Biochemist: What surface does this nanobody cover on its target, bacterial dihydroorotate dehydrogenase? I number each chain sequentially, without an antibody scheme.

The target: MSILLVGGDKLDNIKEKLTEKGFKNIEHVSGRKKSDKKIKIPEKTDLVLVFVDYVGHKLSQTIKEQSRKCDVRIAFSKRSWTCMEKTIQKCIEDIGNDKRSSI

The starting nanobody: QVQLQESGGGLVQAGGSLRLSCAASGNISSLPVIGWYRQAPGKEREFVAAIYRDGSTYYADSVKGRFTISRDNAKNTVYLQMNSLKPEDTAVYYCASIFAGYWGQGTQVTVSS

Structural biologist: It lies across the target's N-terminus, a helix ending at K21 and the loop after it, and a second helix that includes Q89 to N97. All three CDRs and part of the framework take part. Every structure and outcome here is a computed prediction, plausible but untested.

Biochemist: Would S56Y, in the binder's CDR2, make it better?

Structural biologist: Probably not; it looks worse. S56 hydrogen-bonds to the target's K21, and with tyrosine the complex has no reliable placement. A small hydroxyl side chain may fit there where a ring cannot.

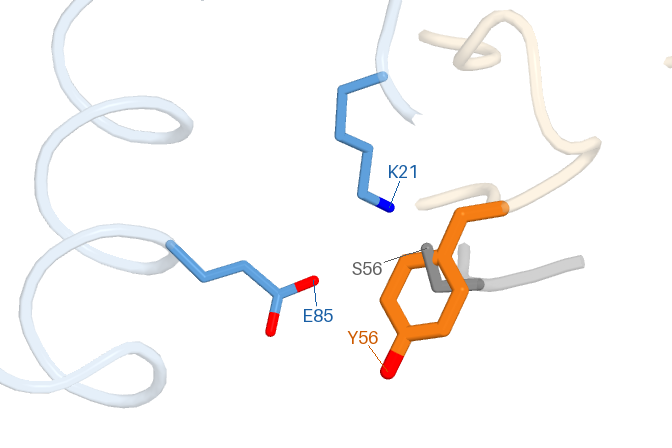
S56Y near the target's K21 and E85, with the old side chain gray, the new one orange and target residues blue. Here and below, any dashes link polar atoms that lie close in one sampled model; the text counts only contacts that most of the models share.

Biochemist: How do Y52H and D54N, both in CDR2, affect the favourability of binding?

Structural biologist: It is predicted to fall sharply. Binder Y52 rests against the target's K21, Q89 and I92 and hydrogen-bonds to Q89, while D54 only grazes E20 and K21. The variant has no trustworthy pose. I suspect the lost tyrosine, but this step cannot separate the two.

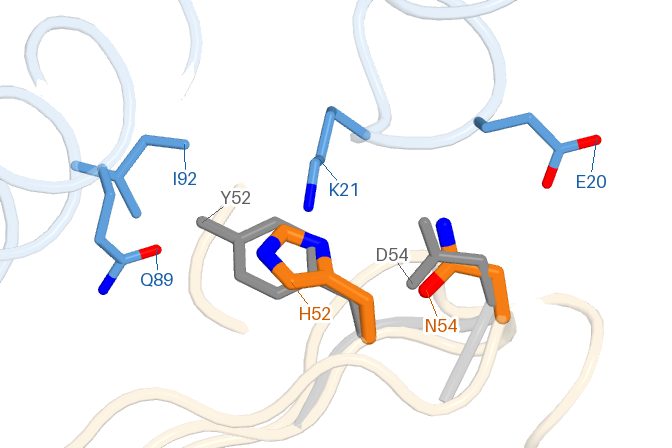
Y52H and D54N, overlaid on the earlier pose, near target E20, K21, Q89 and I92.

Biochemist: Does P32E, in CDR1, give better affinity than the best design so far?

Structural biologist: No, predicted affinity is about equal, so proline stays. Glutamate keeps proline's contact with target G22 and adds M1. The binder shifts, gaining a framework hydrogen bond to the target's I92 backbone but losing those to G96 and N97, perhaps an even trade.

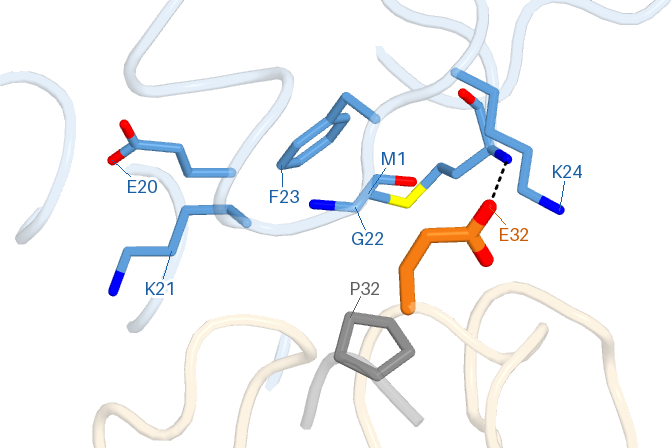
P32E beside target M1, K21 and G22.

Biochemist: Do Y52R and Y58R in CDR2 help or hurt?

Structural biologist: They hurt badly in the prediction. Besides Y52's contacts, the original has Y58 lying against the target's E85 and Q89, with hydrogen bonds to K21 and E85. No convincing complex emerges with the arginines. Two positive charges near K21 may be unwelcome.

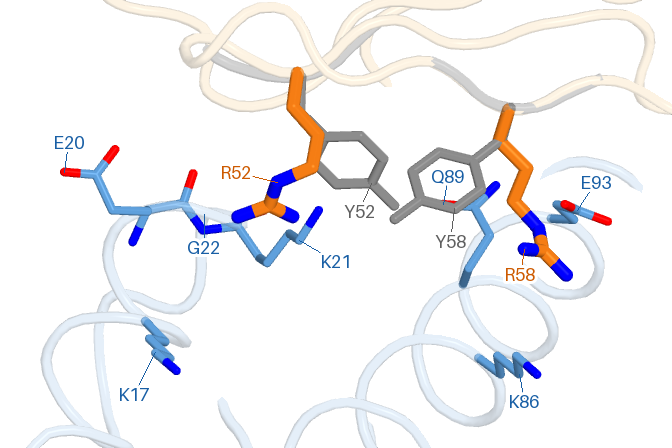
Y52R and Y58R, overlaid on the earlier pose, near target K21, Q89 and E93.

Biochemist: Would P32A with Y58V be a gain or a loss?

Structural biologist: A predicted gain, making this the best design so far. Alanine touches target M1 as well as G22, while valine gives up tyrosine's hydrogen bonds and meets only Q89. The binder shifts, with framework Y37 bonding to the target's I92 backbone and F47 settling against I92, although bonds to G96 and N97 go. Smaller side chains may permit better seating, but neither earns the credit alone.

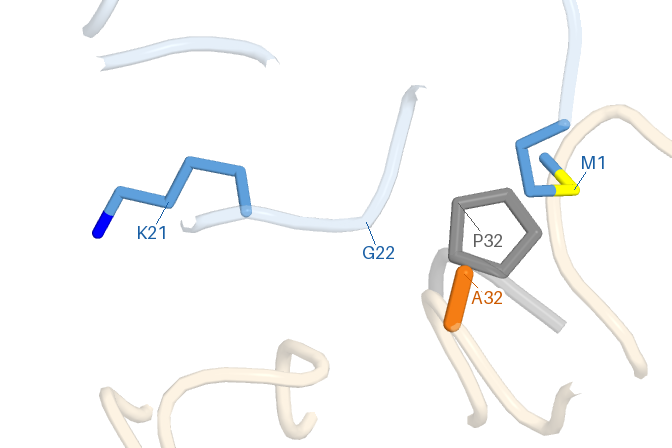
P32A near target M1, K21 and G22, with the old binder overlaid on the new pose.

Biochemist: Would A32P and V33I in CDR1, with A100R in CDR3, improve on that?

Structural biologist: Probably, yes, by a wide margin, and all three carry forward. The restored proline keeps alanine's contacts. V33 only brushes the target's K21 and I92, whereas isoleucine lies against M1 and F23. A100 hardly reaches M1 or D46, whereas arginine contacts M1 and forms a salt bridge with D46. Added nonpolar contact and charge pairing plausibly both contribute.

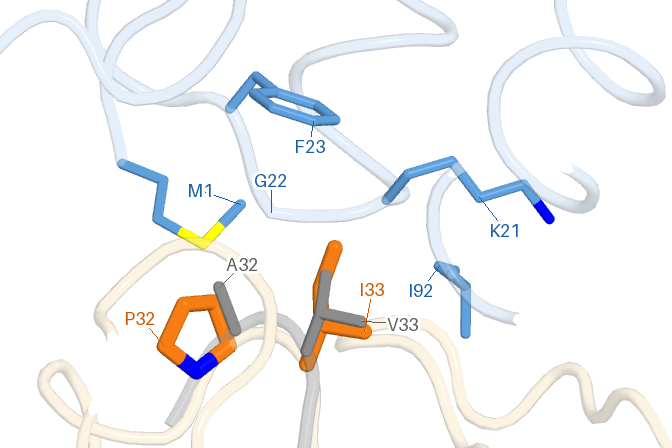
A32P and V33I near target M1, G22 and F23.

Biochemist: How does binding respond to P32D with V58A?

Structural biologist: It looks essentially unaffected, so neither is kept. Aspartate retains proline's contacts and adds a hydrogen bond to the target's M1 backbone, while alanine nearly loses valine's hold on Q89. Binder Y52 gains a bond to Q89 but leaves I88, and I98 leaves I95. These may cancel out.

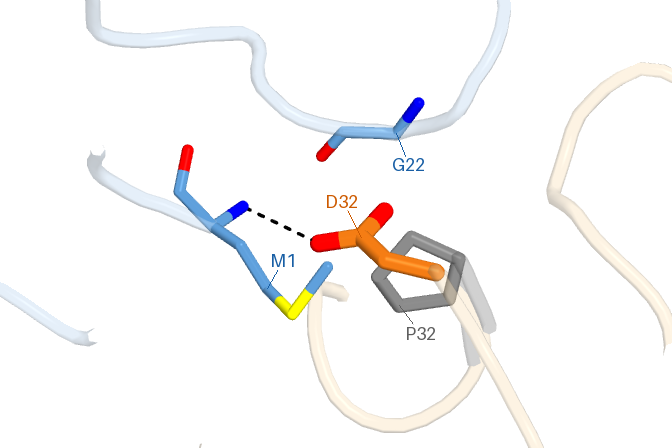
P32D beside target M1 and G22.

Biochemist: Does Y52A give better affinity?

Structural biologist: No, predicted affinity is far poorer. In the best design so far, the ring lies against the target's K21, I88 and I92, spanning both helices. Alanine leaves no dependable pose, presumably because a methyl group cannot cover that largely nonpolar surface.

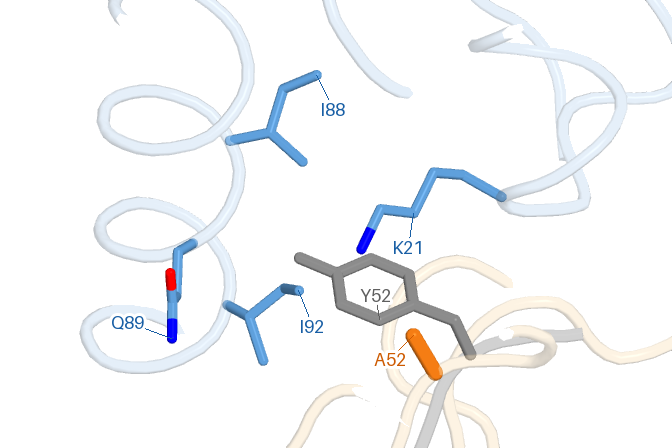
Y52A near target K21, I88, Q89 and I92.

Biochemist: Does R53W, in CDR2, help or hurt?

Structural biologist: It is predicted to help, and tryptophan carries forward. Both residues touch target G22 and make a main-chain hydrogen bond with K21, so the contacts don't explain the gain. Removing a positive charge near the target's lysines is one possibility.

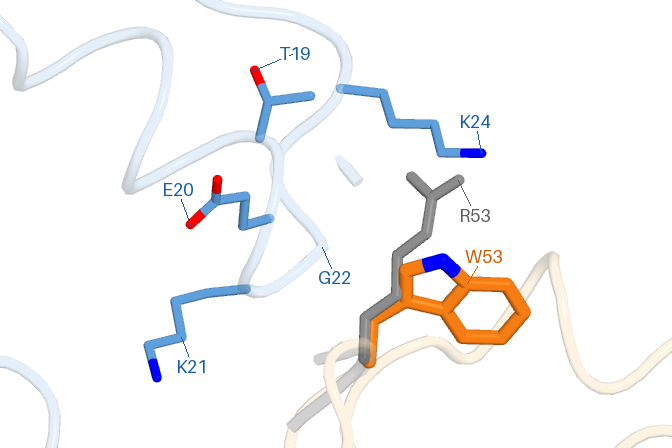
R53W near target E20, K21, G22 and K24.

Biochemist: Would W53N, with F99W in CDR3, be a gain or a loss?

Structural biologist: A large predicted loss. Asparagine drops the main-chain bond to target K21 and the G22 contact. Binder F99 now sits in a mostly hydrophobic pocket that includes the target's M1, F23, L47, I88, I92 and I95; tryptophan there loses I88 and I95. Binder I33, Y52 and D54 also lose contacts. The larger ring may fit poorly, though either replacement could be responsible.

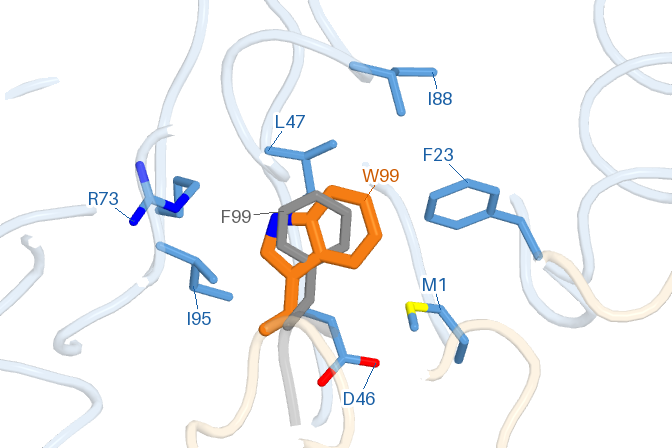
F99W among target M1, F23, L47, I88 and I95.

Biochemist: Would W53N, I98K and R100V make the binder better?

Structural biologist: Probably not; it looks far worse, and the binder cannot be placed with confidence. Besides changing W53, this puts a charge where CDR3's I98 meets the target's hydrophobic I92 and I95, and removes R100's partnership with D46. Any of these could be costly.

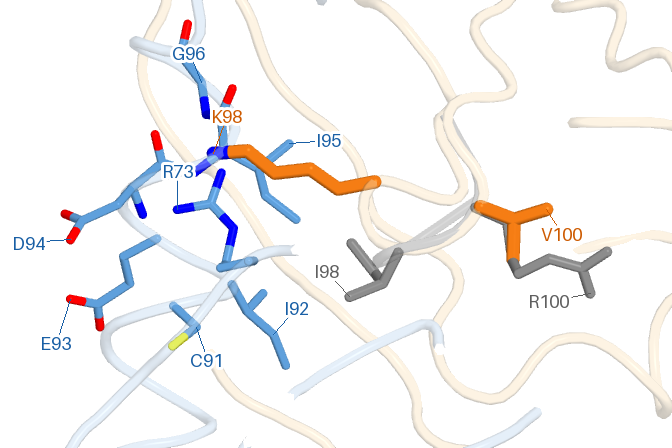
I98K and R100V, overlaid on the earlier pose, near target R73, I92 and I95.

Biochemist: How is the favourability of binding affected by Y52L, D54G and F99V?

Structural biologist: It drops steeply in the prediction, with no credible pose. The two aromatic rings become smaller aliphatic groups, probably leaving gaps. Glycine also removes the salt bridge that binder D54 now makes with target K21. Their shares of the loss are unknown.

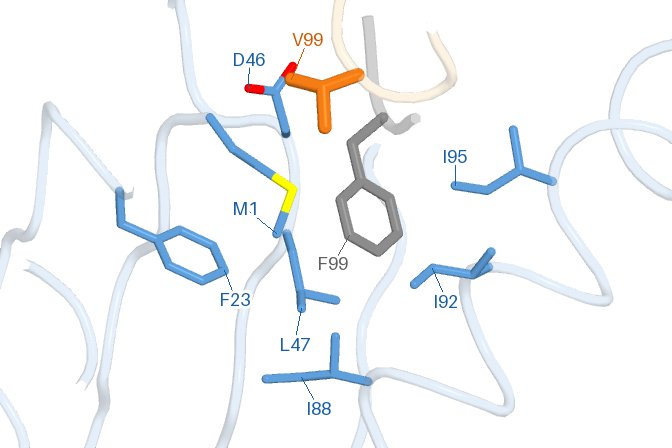
F99V among target F23, L47, I88, I92 and I95.

Biochemist: Does R100Y give better affinity than the best design so far?

Structural biologist: No, poorer affinity is expected. Tyrosine still touches the target's M1 and D46 and adds a hydrogen bond to the M1 backbone, but the salt bridge goes, and binder F99 loses D46 and I88. That suggests the positive charge matters here.

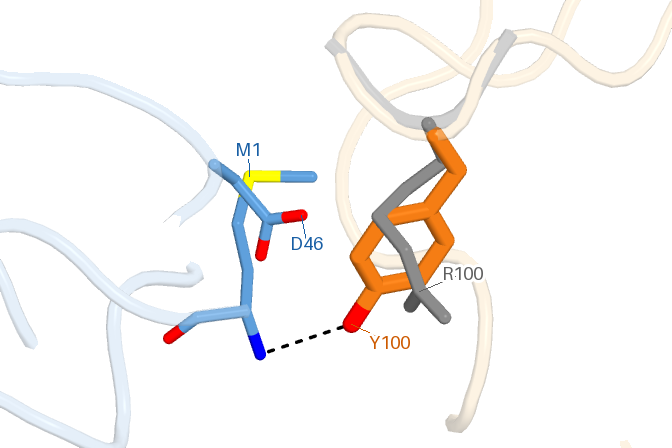
R100Y beside target M1 and D46.

Biochemist: Does D54Y help or hurt?

Structural biologist: It hurts greatly in the prediction. Aspartate, despite the like charge of nearby target E20, forms a main-chain bond with E20 and a salt bridge with K21. Tyrosine merely leans on E20. Binder W53 loses its hold on K21 and G22, and F99 loses I88, so aspartate seems to help seat the whole loop.

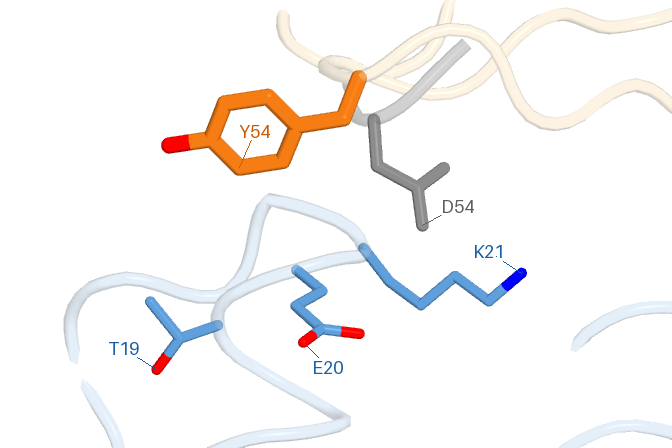
D54Y near target T19, E20 and K21.

Biochemist: Would F99R be a gain or a loss?

Structural biologist: A heavy predicted loss. The binder adopts a different pose, with arginine against the target's D71 instead of in phenylalanine's pocket. Burying a charge among those hydrophobic side chains is probably too costly.

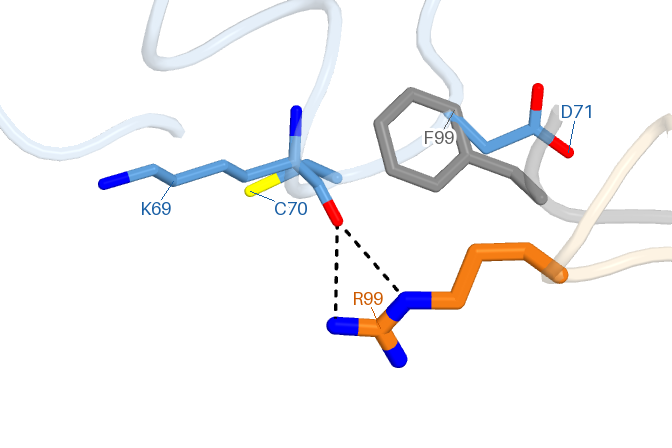
F99R near target K69, C70 and D71, with the old binder overlaid on the new pose.

Biochemist: Would A50R in CDR2, with F99D and R100L, make the binder better?

Structural biologist: Probably not; it looks much worse, and the pose is uncertain. A50 only skims target I92, where arginine may be too bulky. Aspartate brings a negative charge to the pocket, and leucine cannot pair with D46. Each is a plausible culprit.

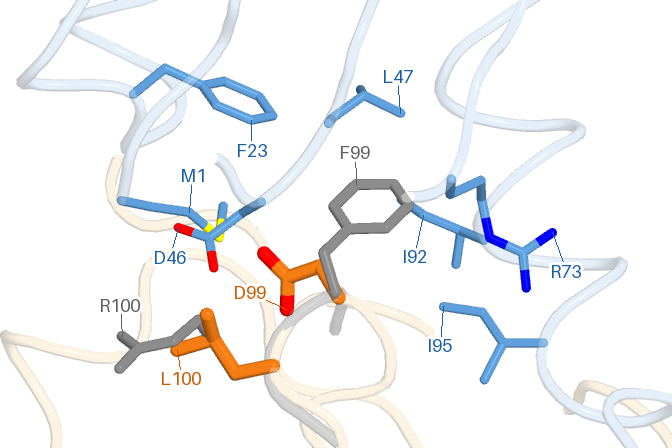
F99D and R100L, overlaid on the earlier pose, near target F23, D46, L47 and I92.

Biochemist: How do I33T and F99N affect binding?

Structural biologist: It is predicted to weaken greatly, again without a reliable pose. Both original residues contact the target's M1 and F23, and smaller, polar side chains probably cover that greasy patch poorly.

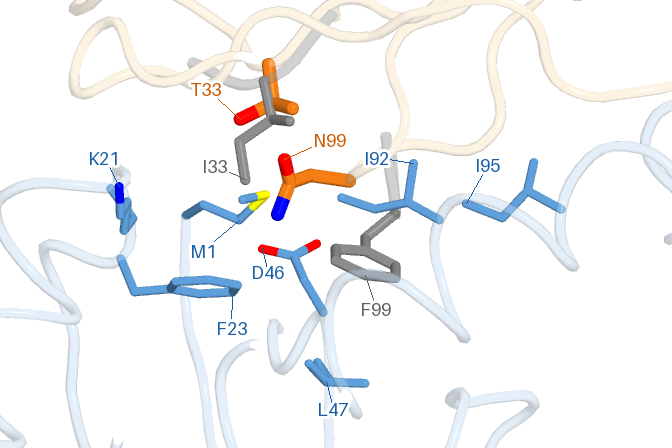
F99N and I33T, overlaid on the earlier pose, near target M1, F23, L47 and I92.

Biochemist: Which design comes out best overall?

Structural biologist: The one carrying V33I, R53W, Y58V and A100R. It is predicted to bind far better than the start, with a confidently modelled interface.

Its sequence: QVQLQESGGGLVQAGGSLRLSCAASGNISSLPIIGWYRQAPGKEREFVAAIYWDGSTVYADSVKGRFTISRDNAKNTVYLQMNSLKPEDTAVYYCASIFRGYWGQGTQVTVSS

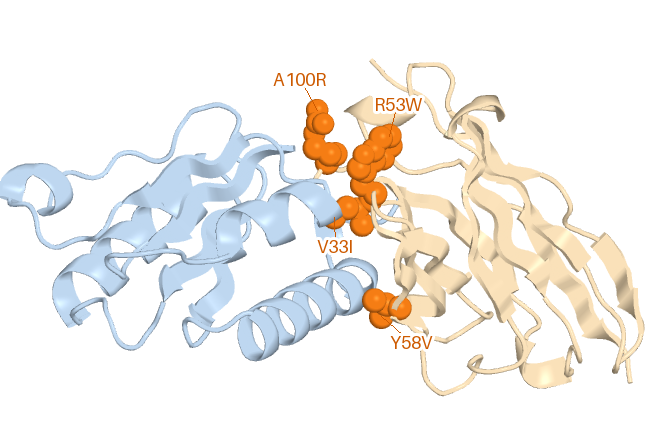
The final complex, with the target pale blue, the binder pale orange and side chains that differ from the start as orange spheres.

Biochemist: So what does this target want from a binder?

Structural biologist: The predictions favor a hydrophobic core: binder F99 in the pocket around target F23, L47 and I92, flanked by I33 and I98, with aromatic Y52 spanning the two helices. Framework Y37, R45, F47 and W103 lie along the helix bearing I92.

At the rim, they favor complementary charges, with binder R100 against target D46 and D54 against K21, plus a small hydrogen-bonding residue at 56. Tryptophan is preferred to arginine at 53, valine serves at 58, and 32 seems tolerant.

They argue against charged or polar residues at 99, shrinking Y52, adding bulk at 56, and trading either salt bridge for an aromatic ring.